Target, a type II toxin-antitoxin mRNA interferase toxin of the RelE/StbE family from Verrucomicrobiota: MKTPRYDVEIGSNAQKQTDSLDAVIGASIERKILWLSENASSLIHRRLVGMPRNLEGLCKVRLGDYRILYWIYPEKKLIRIYRVQHRSEVYRDF

Starting binder, a 118-residue nanobody (VHH): EVQLVESGGGLVQPGGSLTLSCAASGFTVSSYTMAWYRQAPGKKRELVAGIYTDGSTYYMDSVKGRFTISRDNAKNSVYLQMNSLRAEDTAVYYCAATKSLLQPVKYWGQGTLVTVSS

Structure prediction before any mutation:
């Protein structure tokens, strides 16, 4: 039996970052996030190491040269998207 | 006034097929991401399929290969072809218009019931 899909919340910065992408890349990012939400229970979520306390637990997933950073809350069945950026920019200011 | 009117729901046996239609008025379907959602009794409404303004599509994993979303700009309509239907596909199906599949739906249809039962 397949587990339920997680709800997705997109942070304001992540929404702005996604909106700034060209339409093709933006659609691919959305499809990847939807895939993430549907498969959240069965995936190994790759947690970033060495994060500041306010970013503890932050995970990443890749789409080509782009990275999607998120938190996962299994008790709420919730994924919270923090950042969507090109790999060369996504870790700036960490 | 914006309206989305679904039709084509009904009773079908497992393995059967149905085509759902969604006729839109008050806006142009090609200007929105159009989607089908479904809600089974006692469950949350869930995204089934979407078609972006550029014509690219999204499908939830459990319907890939069985369902096809399409858009007819001349008729201002969206369709969901459902093949190889299963009991778990039983739900009320809703047509929706949104800016993004990750954002709240802007316009909802009234829904059409699909029942898959022997």
């Amino acid at each position: 039996m397949k587990t339920p899909r997680y709800d997705v919340e997109i942070g304001s910065n992540a929404q702005k970052q996604t909106d700034s992408l060209d339409a093709v890349i933006g659609a691919s990012i959305e499809r990847k996030i939807l895939w993430l939400s549907e498969n959240a229970s069965s995936l190994i979520h790759r947690r970033l190491v060495g994060m500041p306390r306010n970013l503890e637990g932050l995970c990443k997933v890749r789409l080509g040269d782009y990275r999607i950073l998120y938190w996962i809350y299994p008790e709420k069945k919730l994924i919270r998207i923090y950042r969507v950026q090109h790999r060369s920019e996504v870790y700036r200011d960490f | 006034e914006v309206q989305l009117v679904e039709s084509g729901g009904g009773l079908v046996q497992p393995g059967g097929s149905l085509t759902l239609s969604c006729a839109a008025s008050g806006f142009t379907v090609s200007s929105y991401t159009m989607a089908w959602y479904r809600q089974a009794p006692g469950k949350k409404r869930e995204l089934v399929a979407g078609i972006y303004t550029d014509g690219s599509t999204y499908y939830m994993d459990s319907v890939k290969g069985r369902f096809t979303i399409s858009r007819d700009n001349a008729k201002n309509s969206v369709y969901l072809q459902m093949n190889s239907l299963r009991a778990e596909d039983t739900a009320v199906y809703y047509c929706a218009a949104t800016k993004s599949l990750l954002q709240p739906v802007k316009y909802w249809g009234q829904g059409t019931l699909v029942t898959v039962s022997s």

The site on the target is mostly helical. Ile10, Ile33 and Leu34 form a hydrophobic patch, Ala23, Val24 and Ala27 offer more nonpolar surface, and around them lie Gln15, Arg31 and the acidic Asp19, Glu30 and Glu38. The nanobody meets this surface with its CDR2 and CDR3 loops and part of its framework. Numbering is sequential along each chain and follows no antibody scheme.

Nothing here is measured in a lab: the structures and each effect come from a prediction model's view of the interface. Each variant is compared with the parent sequence, the best design up to that point.

## Asp54Gln

Asp54Gln, in the binder's CDR2, is predicted to strengthen binding greatly. The aspartate only grazes target Val24, while the glutamine brushes Ala23, Val24 and Ala27. Binder Tyr52 also stops resting against target Arg31. Such light contacts hardly explain the gain, which may come from removing a charge beside nonpolar surface. Gln54 joins the parent sequence.

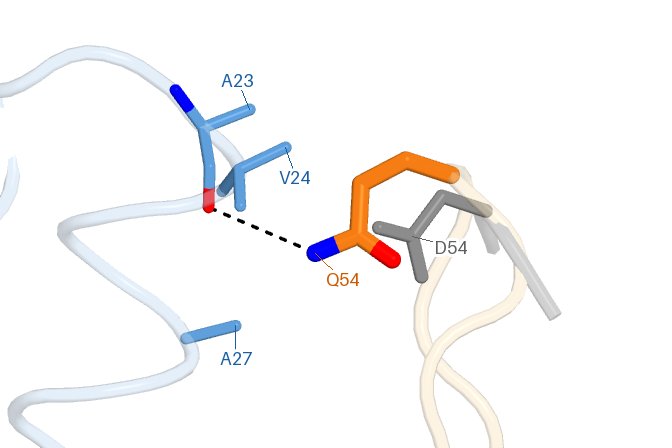
Asp54Gln beside target Ala23, Val24 and Ala27, with the old side chain gray, the new one orange and target residues blue. Each close-up shows one of several predicted models, with close polar atoms joined by dashes; some don't hold up in repeat predictions, and the text doesn't count them.

## Tyr52His and Leu102Tyr

With Tyr52His in CDR2 and Leu102Tyr in CDR3, predicted binding is sharply reduced. In the parent sequence, Tyr52 lies against target Ala27 and Glu30 and hydrogen bonds to the latter, while Leu102 nestles among target Ile10, Glu30, Ile33 and Leu34. The model cannot place the variant reliably. Tyrosine may be too large for the leucine's niche, but either substitution could be responsible.

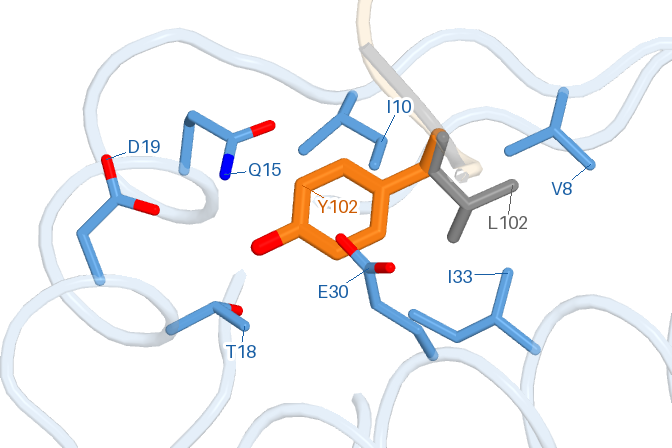
Leu102Tyr overlaid on the parent pose, near target Ile10, Gln15, Glu30 and Ile33.

## Ser100Arg and Leu102Phe

Pairing Ser100Arg with Leu102Phe in CDR3 is predicted to weaken binding severely. The variant replaces both the serine that hydrogen bonds to target Glu30 and the leucine in the hydrophobic patch. A rigid ring could crowd that patch, although without a dependable structure the two effects cannot be separated.

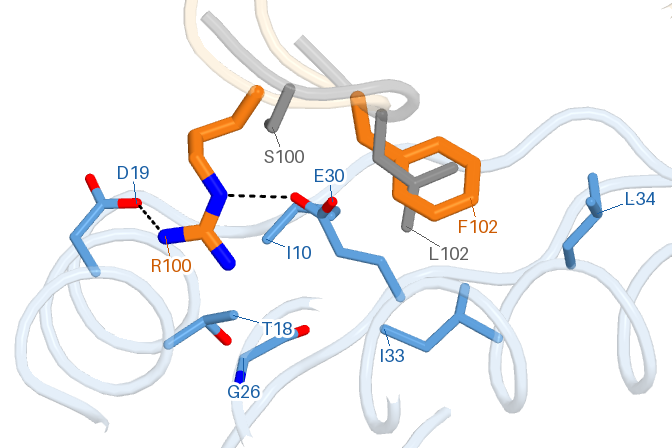
Ser100Arg and Leu102Phe with target Ile10, Asp19, Glu30, Ile33 and Leu34.

## Ser100Leu

Ser100Leu alone reduces predicted binding. The serine's hydrogen bond to target Glu30 gives way to simple packing, and binder Tyr58 and Leu101 lose their packing against target Arg31 and Leu34, respectively. New contacts elsewhere, including a backbone hydrogen bond between binder Leu102 and target Glu30, do not compensate. The carboxylate probably prefers a polar neighbor at position 100.

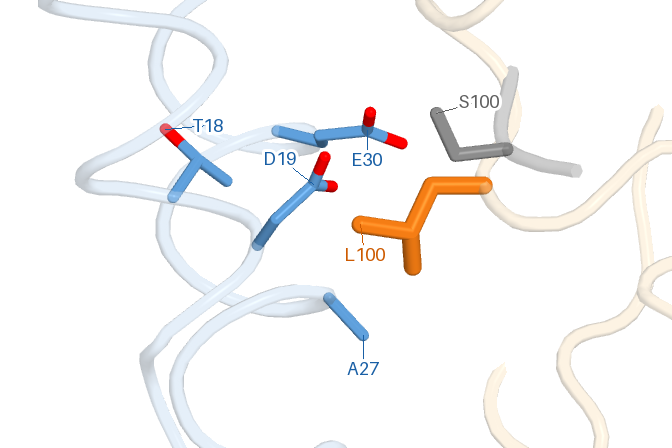
Ser100Leu with target Thr18, Asp19, Ala27 and Glu30.

## Thr57Glu and Tyr58Gly

Thr57Glu and Tyr58Gly, both in CDR2, leave predicted binding much reduced. The parent's Thr57 hardly reaches target Arg31, but its Tyr58 covers target Arg31 and Leu34 and hydrogen bonds to Glu38. No reliable complex emerges. Glycine removes the whole ring and loosens the backbone, a plausible cause, though the added charge may contribute.

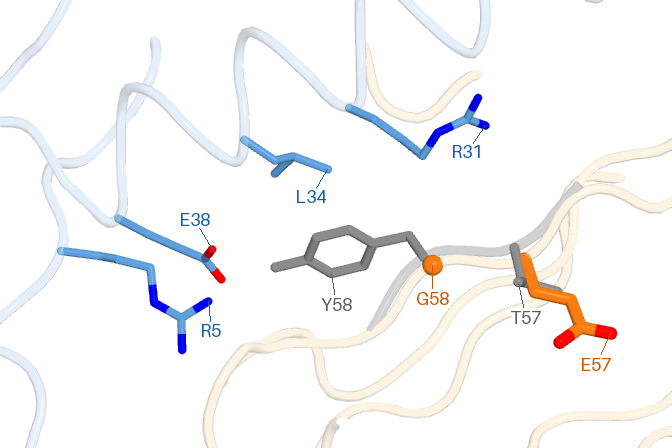
Thr57Glu and Tyr58Gly overlaid on the parent pose, with target Arg5, Arg31, Leu34 and Glu38.

## Tyr52Asp

The CDR2 substitution Tyr52Asp is predicted to weaken binding drastically. The binder's placement becomes uncertain, but the chemistry suggests a reason: aspartate lacks the ring that lies against target Ala27 and Glu30, and it puts a negative charge near the acid that tyrosine hydrogen bonds to.

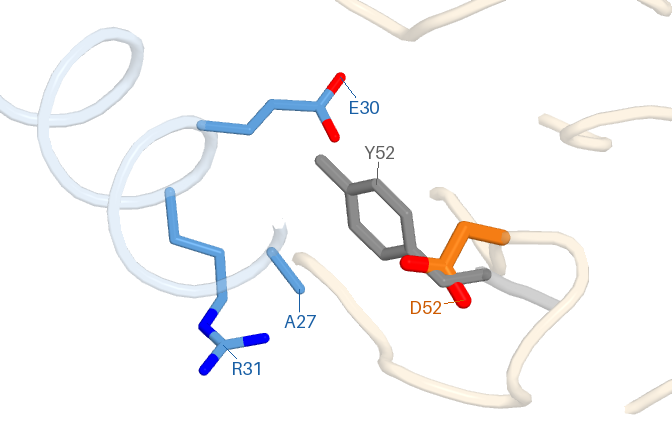
Tyr52Asp with target Ala27, Glu30 and Arg31.

## Ser56Trp and Leu101Asn

Combining Ser56Trp in CDR2 with Leu101Asn in CDR3 greatly reduces predicted binding. Beforehand, binder Ser56 hydrogen bonds to target Arg31, and binder Leu101 touches target Leu34 and makes a backbone hydrogen bond with Glu30. The variant has no trustworthy docked structure. Tryptophan may be too bulky, asparagine too polar, or both.

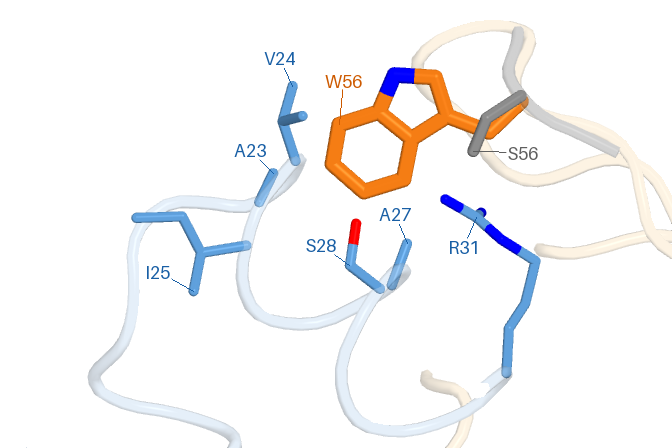
Ser56Trp overlaid on the parent pose, near target Val24, Ala27, Ser28 and Arg31.

## Tyr52Gln and Thr57Phe

When CDR2 takes Tyr52Gln and Thr57Phe, predicted binding is sharply reduced. Gln52 still touches target Ala27 and hydrogen bonds to its backbone, as well as to Glu30 and Arg31. Phe57, like the threonine, only skims target Arg31. Binder Gln103 gains a hydrogen bond to target Gln15, while binder Leu101 loses its backbone bond to Glu30. Extra hydrogen bonds may be a poor trade for tyrosine's ring, though Phe57 could share the blame.

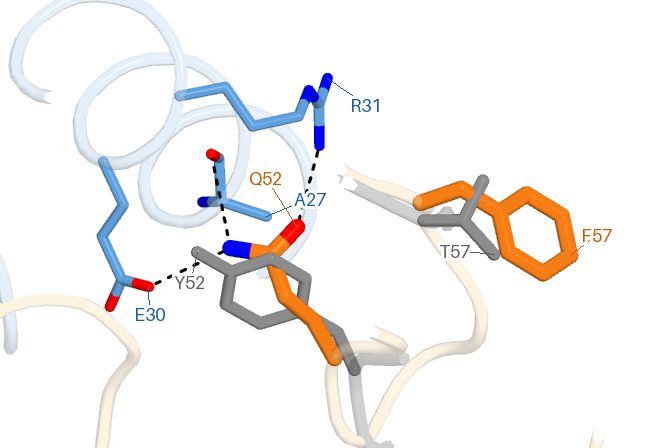
Tyr52Gln and Thr57Phe with target Ala27, Glu30 and Arg31.

## Gln103Leu

Gln103Leu, in CDR3, leaves predicted binding essentially unchanged. Both side chains rest against target Gln15, which suggests that this contact does not need the binder's amide. The parent sequence keeps Gln103.

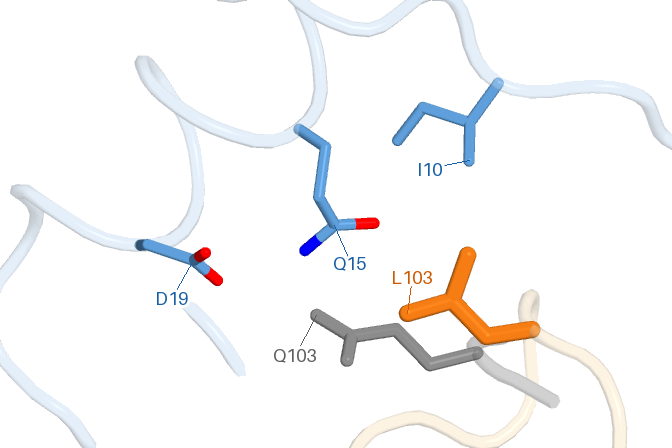
Gln103Leu with target Ile10, Gln15 and Asp19.

## Tyr58His

Tyr58His in CDR2 is predicted to weaken binding. Histidine keeps the packing against target Arg31 and Leu34 and the hydrogen bond to Glu38, so its own contacts do not explain the drop. Elsewhere, binder Tyr52 picks up target Arg31, and binder Leu101 loses its backbone bond to Glu30. The smaller, more polar ring may cover the surface less well.

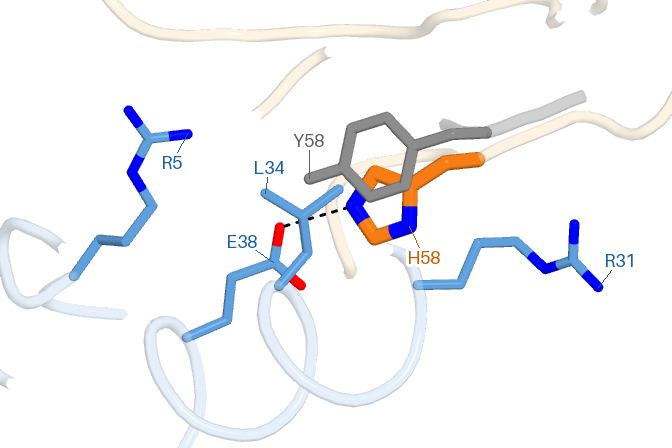
Tyr58His with target Arg5, Arg31, Leu34 and Glu38.

## Tyr58Leu and Lys99Ser

With Tyr58Leu in CDR2 and Lys99Ser in CDR3, predicted binding is heavily reduced. The pair removes the flat ring over target Arg31 and Leu34 along with the lysine's salt bridge to target Asp19. The model finds no convincing arrangement, and either loss could be the cause.

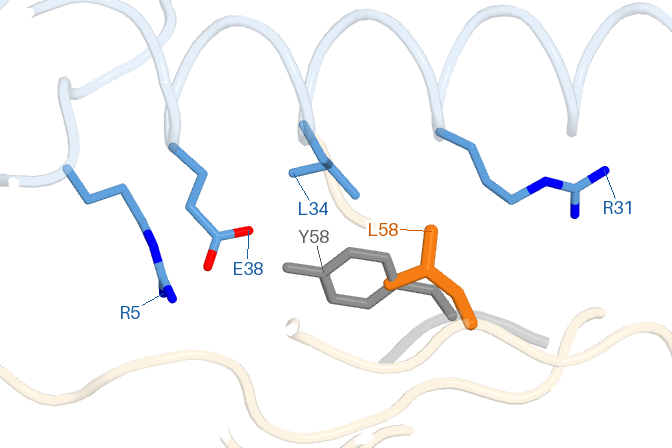
Tyr58Leu with target Arg5, Arg31, Leu34 and Glu38.

## Thr53Val and Tyr58Trp

Thr53Val and Tyr58Trp, both in CDR2, improve predicted binding. Position 53 has no consistent target contact with either residue. Trp58 stays against target Arg31 and Leu34 but gives up the hydrogen bond to Glu38, against which the binder's framework Asp61 now packs. A broad aromatic face may matter more than that bond, although an indirect effect of Val53 is possible. Both substitutions carry forward.

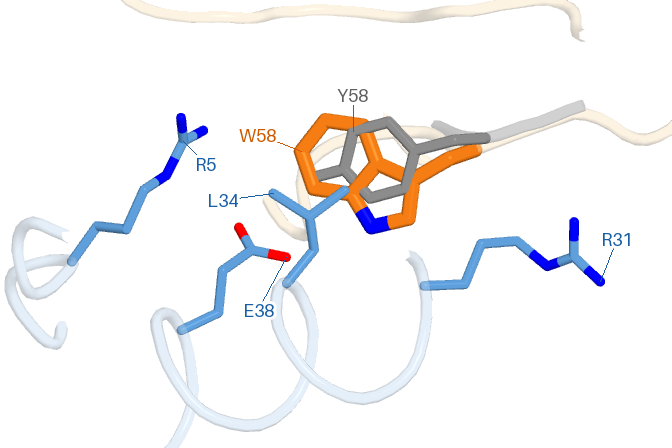
Tyr58Trp with target Arg5, Arg31, Leu34 and Glu38.

## Tyr52His

Tyr52His, this time on its own, is predicted to weaken binding greatly. Histidine still touches and hydrogen bonds to target Glu30 but no longer packs against Ala27. Binder Ser56 also loses its bond to target Arg31, and binder Asp61 its packing and backbone bond with target Glu38. Tyrosine's reach may help seat this whole side of the nanobody.

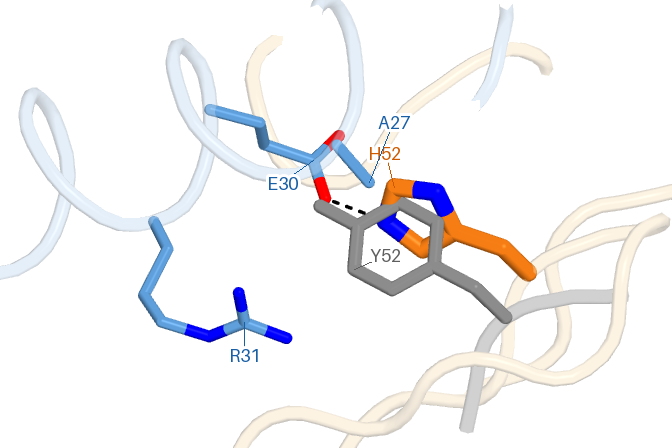
Tyr52His with target Ala27, Glu30 and Arg31.

## Ser100Arg and Gln103Arg

Together, Ser100Arg and Gln103Arg in CDR3 are predicted to strengthen binding. Where serine only hydrogen bonds to target Glu30, Arg100 forms salt bridges with Asp19 and Glu30, hydrogen bonds to Gln15 and lies against Thr18 and Glu30. Position 103 trades packing on target Gln15 and a hydrogen bond to Asp19 for a salt bridge with Asp19. Binder Leu102 adds a backbone bond to target Gln15, and binder Gln54 settles against target Val24.

Long, positive side chains appear to suit this acidic area, and both enter the parent sequence, though neither is tested alone. The result also casts suspicion on Leu102Phe in the earlier pairing with Ser100Arg.

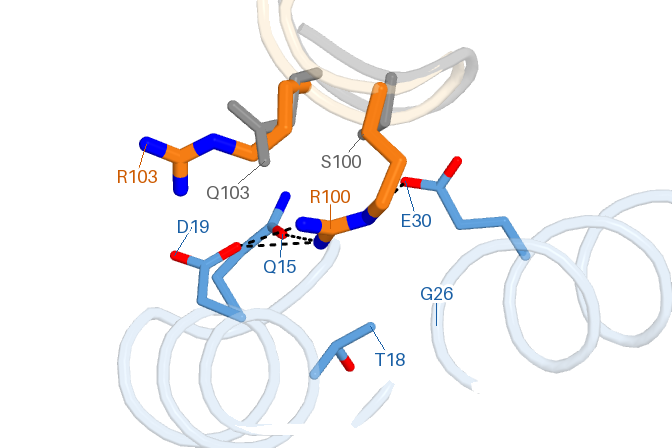
Ser100Arg and Gln103Arg with target Gln15, Thr18, Asp19 and Glu30.

## Tyr52Leu and Arg103Gln

Tyr52Leu in CDR2, with the CDR3 reversion Arg103Gln, sharply reduces predicted binding. Leucine cannot supply tyrosine's hydrogen bond to target Glu30, and glutamine cannot form a salt bridge with Asp19. The modelled complex is too uncertain to interpret, but the outcome matches every other replacement of Tyr52.

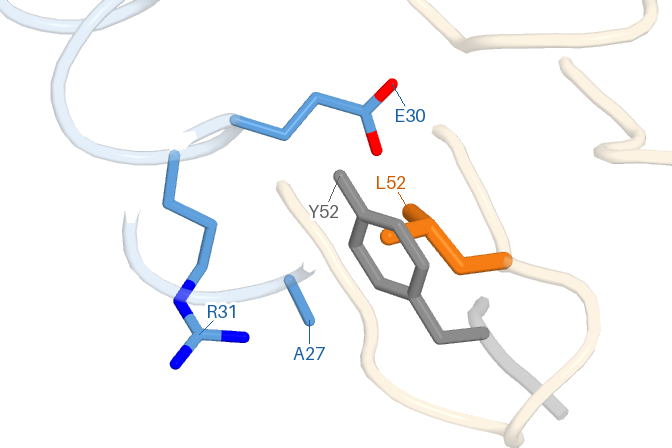
Tyr52Leu with target Ala27, Glu30 and Arg31.

## Leu101Ser and Leu102Phe

The adjacent CDR3 substitutions Leu101Ser and Leu102Phe are predicted to weaken binding severely. Both parent leucines lie on the target's hydrophobic patch and make backbone hydrogen bonds with its Glu30, and the variant cannot be docked with confidence. Serine probably covers too little of target Leu34, while phenylalanine may again be a poor fit.

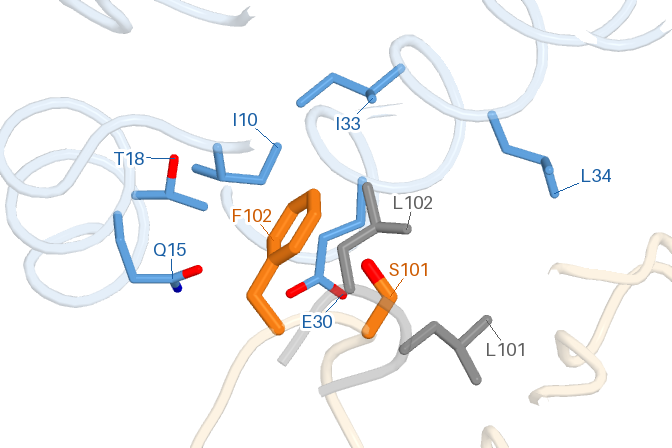
Leu101Ser and Leu102Phe with target Ile10, Glu30, Ile33 and Leu34.

## Lys99Leu and Leu102Val

After Lys99Leu and Leu102Val in CDR3, predicted binding is much reduced. In this parent sequence, Lys99 makes only glancing contact with target Asp19, so the likelier cause is that valine is too short to reach target Ile10 and Ile33. With paired substitutions and no reliable structure, that remains an inference.

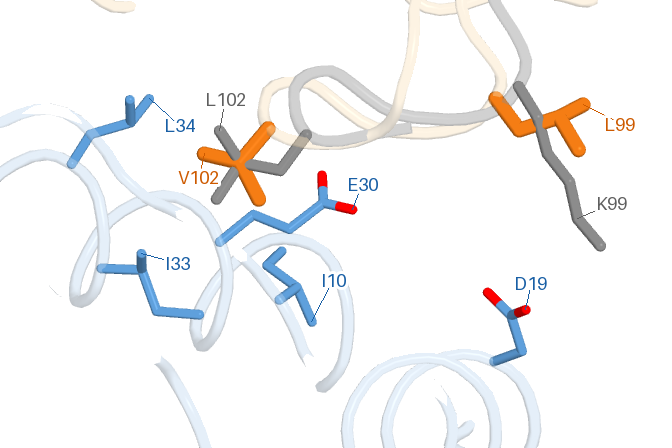
Lys99Leu and Leu102Val with target Ile10, Asp19, Glu30, Ile33 and Leu34.

## Ser56Arg and Leu101Phe

Ser56Arg in CDR2 plus Leu101Phe in CDR3 is predicted to weaken binding greatly. Arginine would set a positive charge beside target Arg31, the serine's hydrogen-bond partner, and phenylalanine would add bulk against target Leu34. The model settles on no clear binding mode, leaving both explanations open.

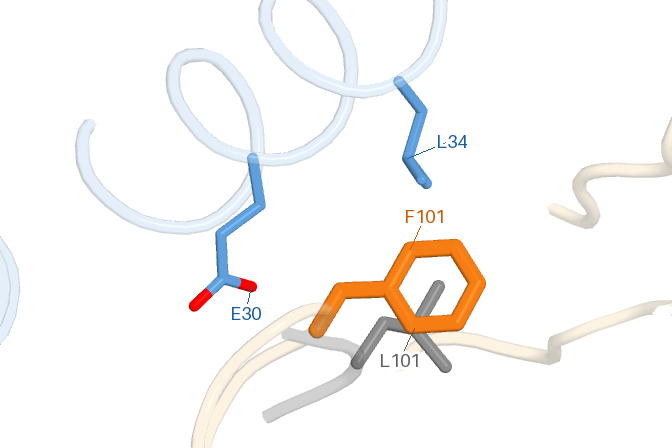
Leu101Phe with target Glu30 and Leu34.

## What the target wants

The best design carries Thr53Val, Asp54Gln, Tyr58Trp, Ser100Arg and Gln103Arg. Its interface is confidently modelled, and its predicted binding is greatly improved over the start.

Best design: EVQLVESGGGLVQPGGSLTLSCAASGFTVSSYTMAWYRQAPGKKRELVAGIYVQGSTWYMDSVKGRFTISRDNAKNSVYLQMNSLRAEDTAVYYCAATKRLLRPVKYWGQGTLVTVSS

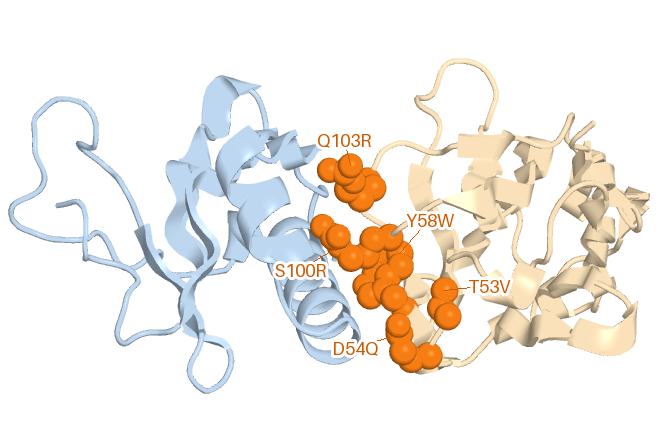
The final complex, with the target pale blue, the binder pale orange and side chains that differ from the start as orange spheres.

In the binder's CDR3, the predictions favor leucines at 101 and 102 on the target's hydrophobic patch, flanked by arginines at 100 and 103 for the acidic area of target Asp19 and Glu30. In CDR2, they favor Tyr52 spanning target Ala27 and Glu30, neutral Gln54 beside target Val24, small polar Ser56 by target Arg31, and a large aromatic at 58 over target Arg31 and Leu34. Framework Lys44, Leu47 and Asp61 also meet the target, at Asp7, Arg5 and Glu38 respectively, but are never varied.

The clearest things to avoid in the binder are replacing Tyr52, or having aspartate at 54, histidine at 58 or leucine at 100. The predictions also disfavor bulk at 56 and replacing Lys99, Leu101 or Leu102, though that evidence comes only from paired substitutions.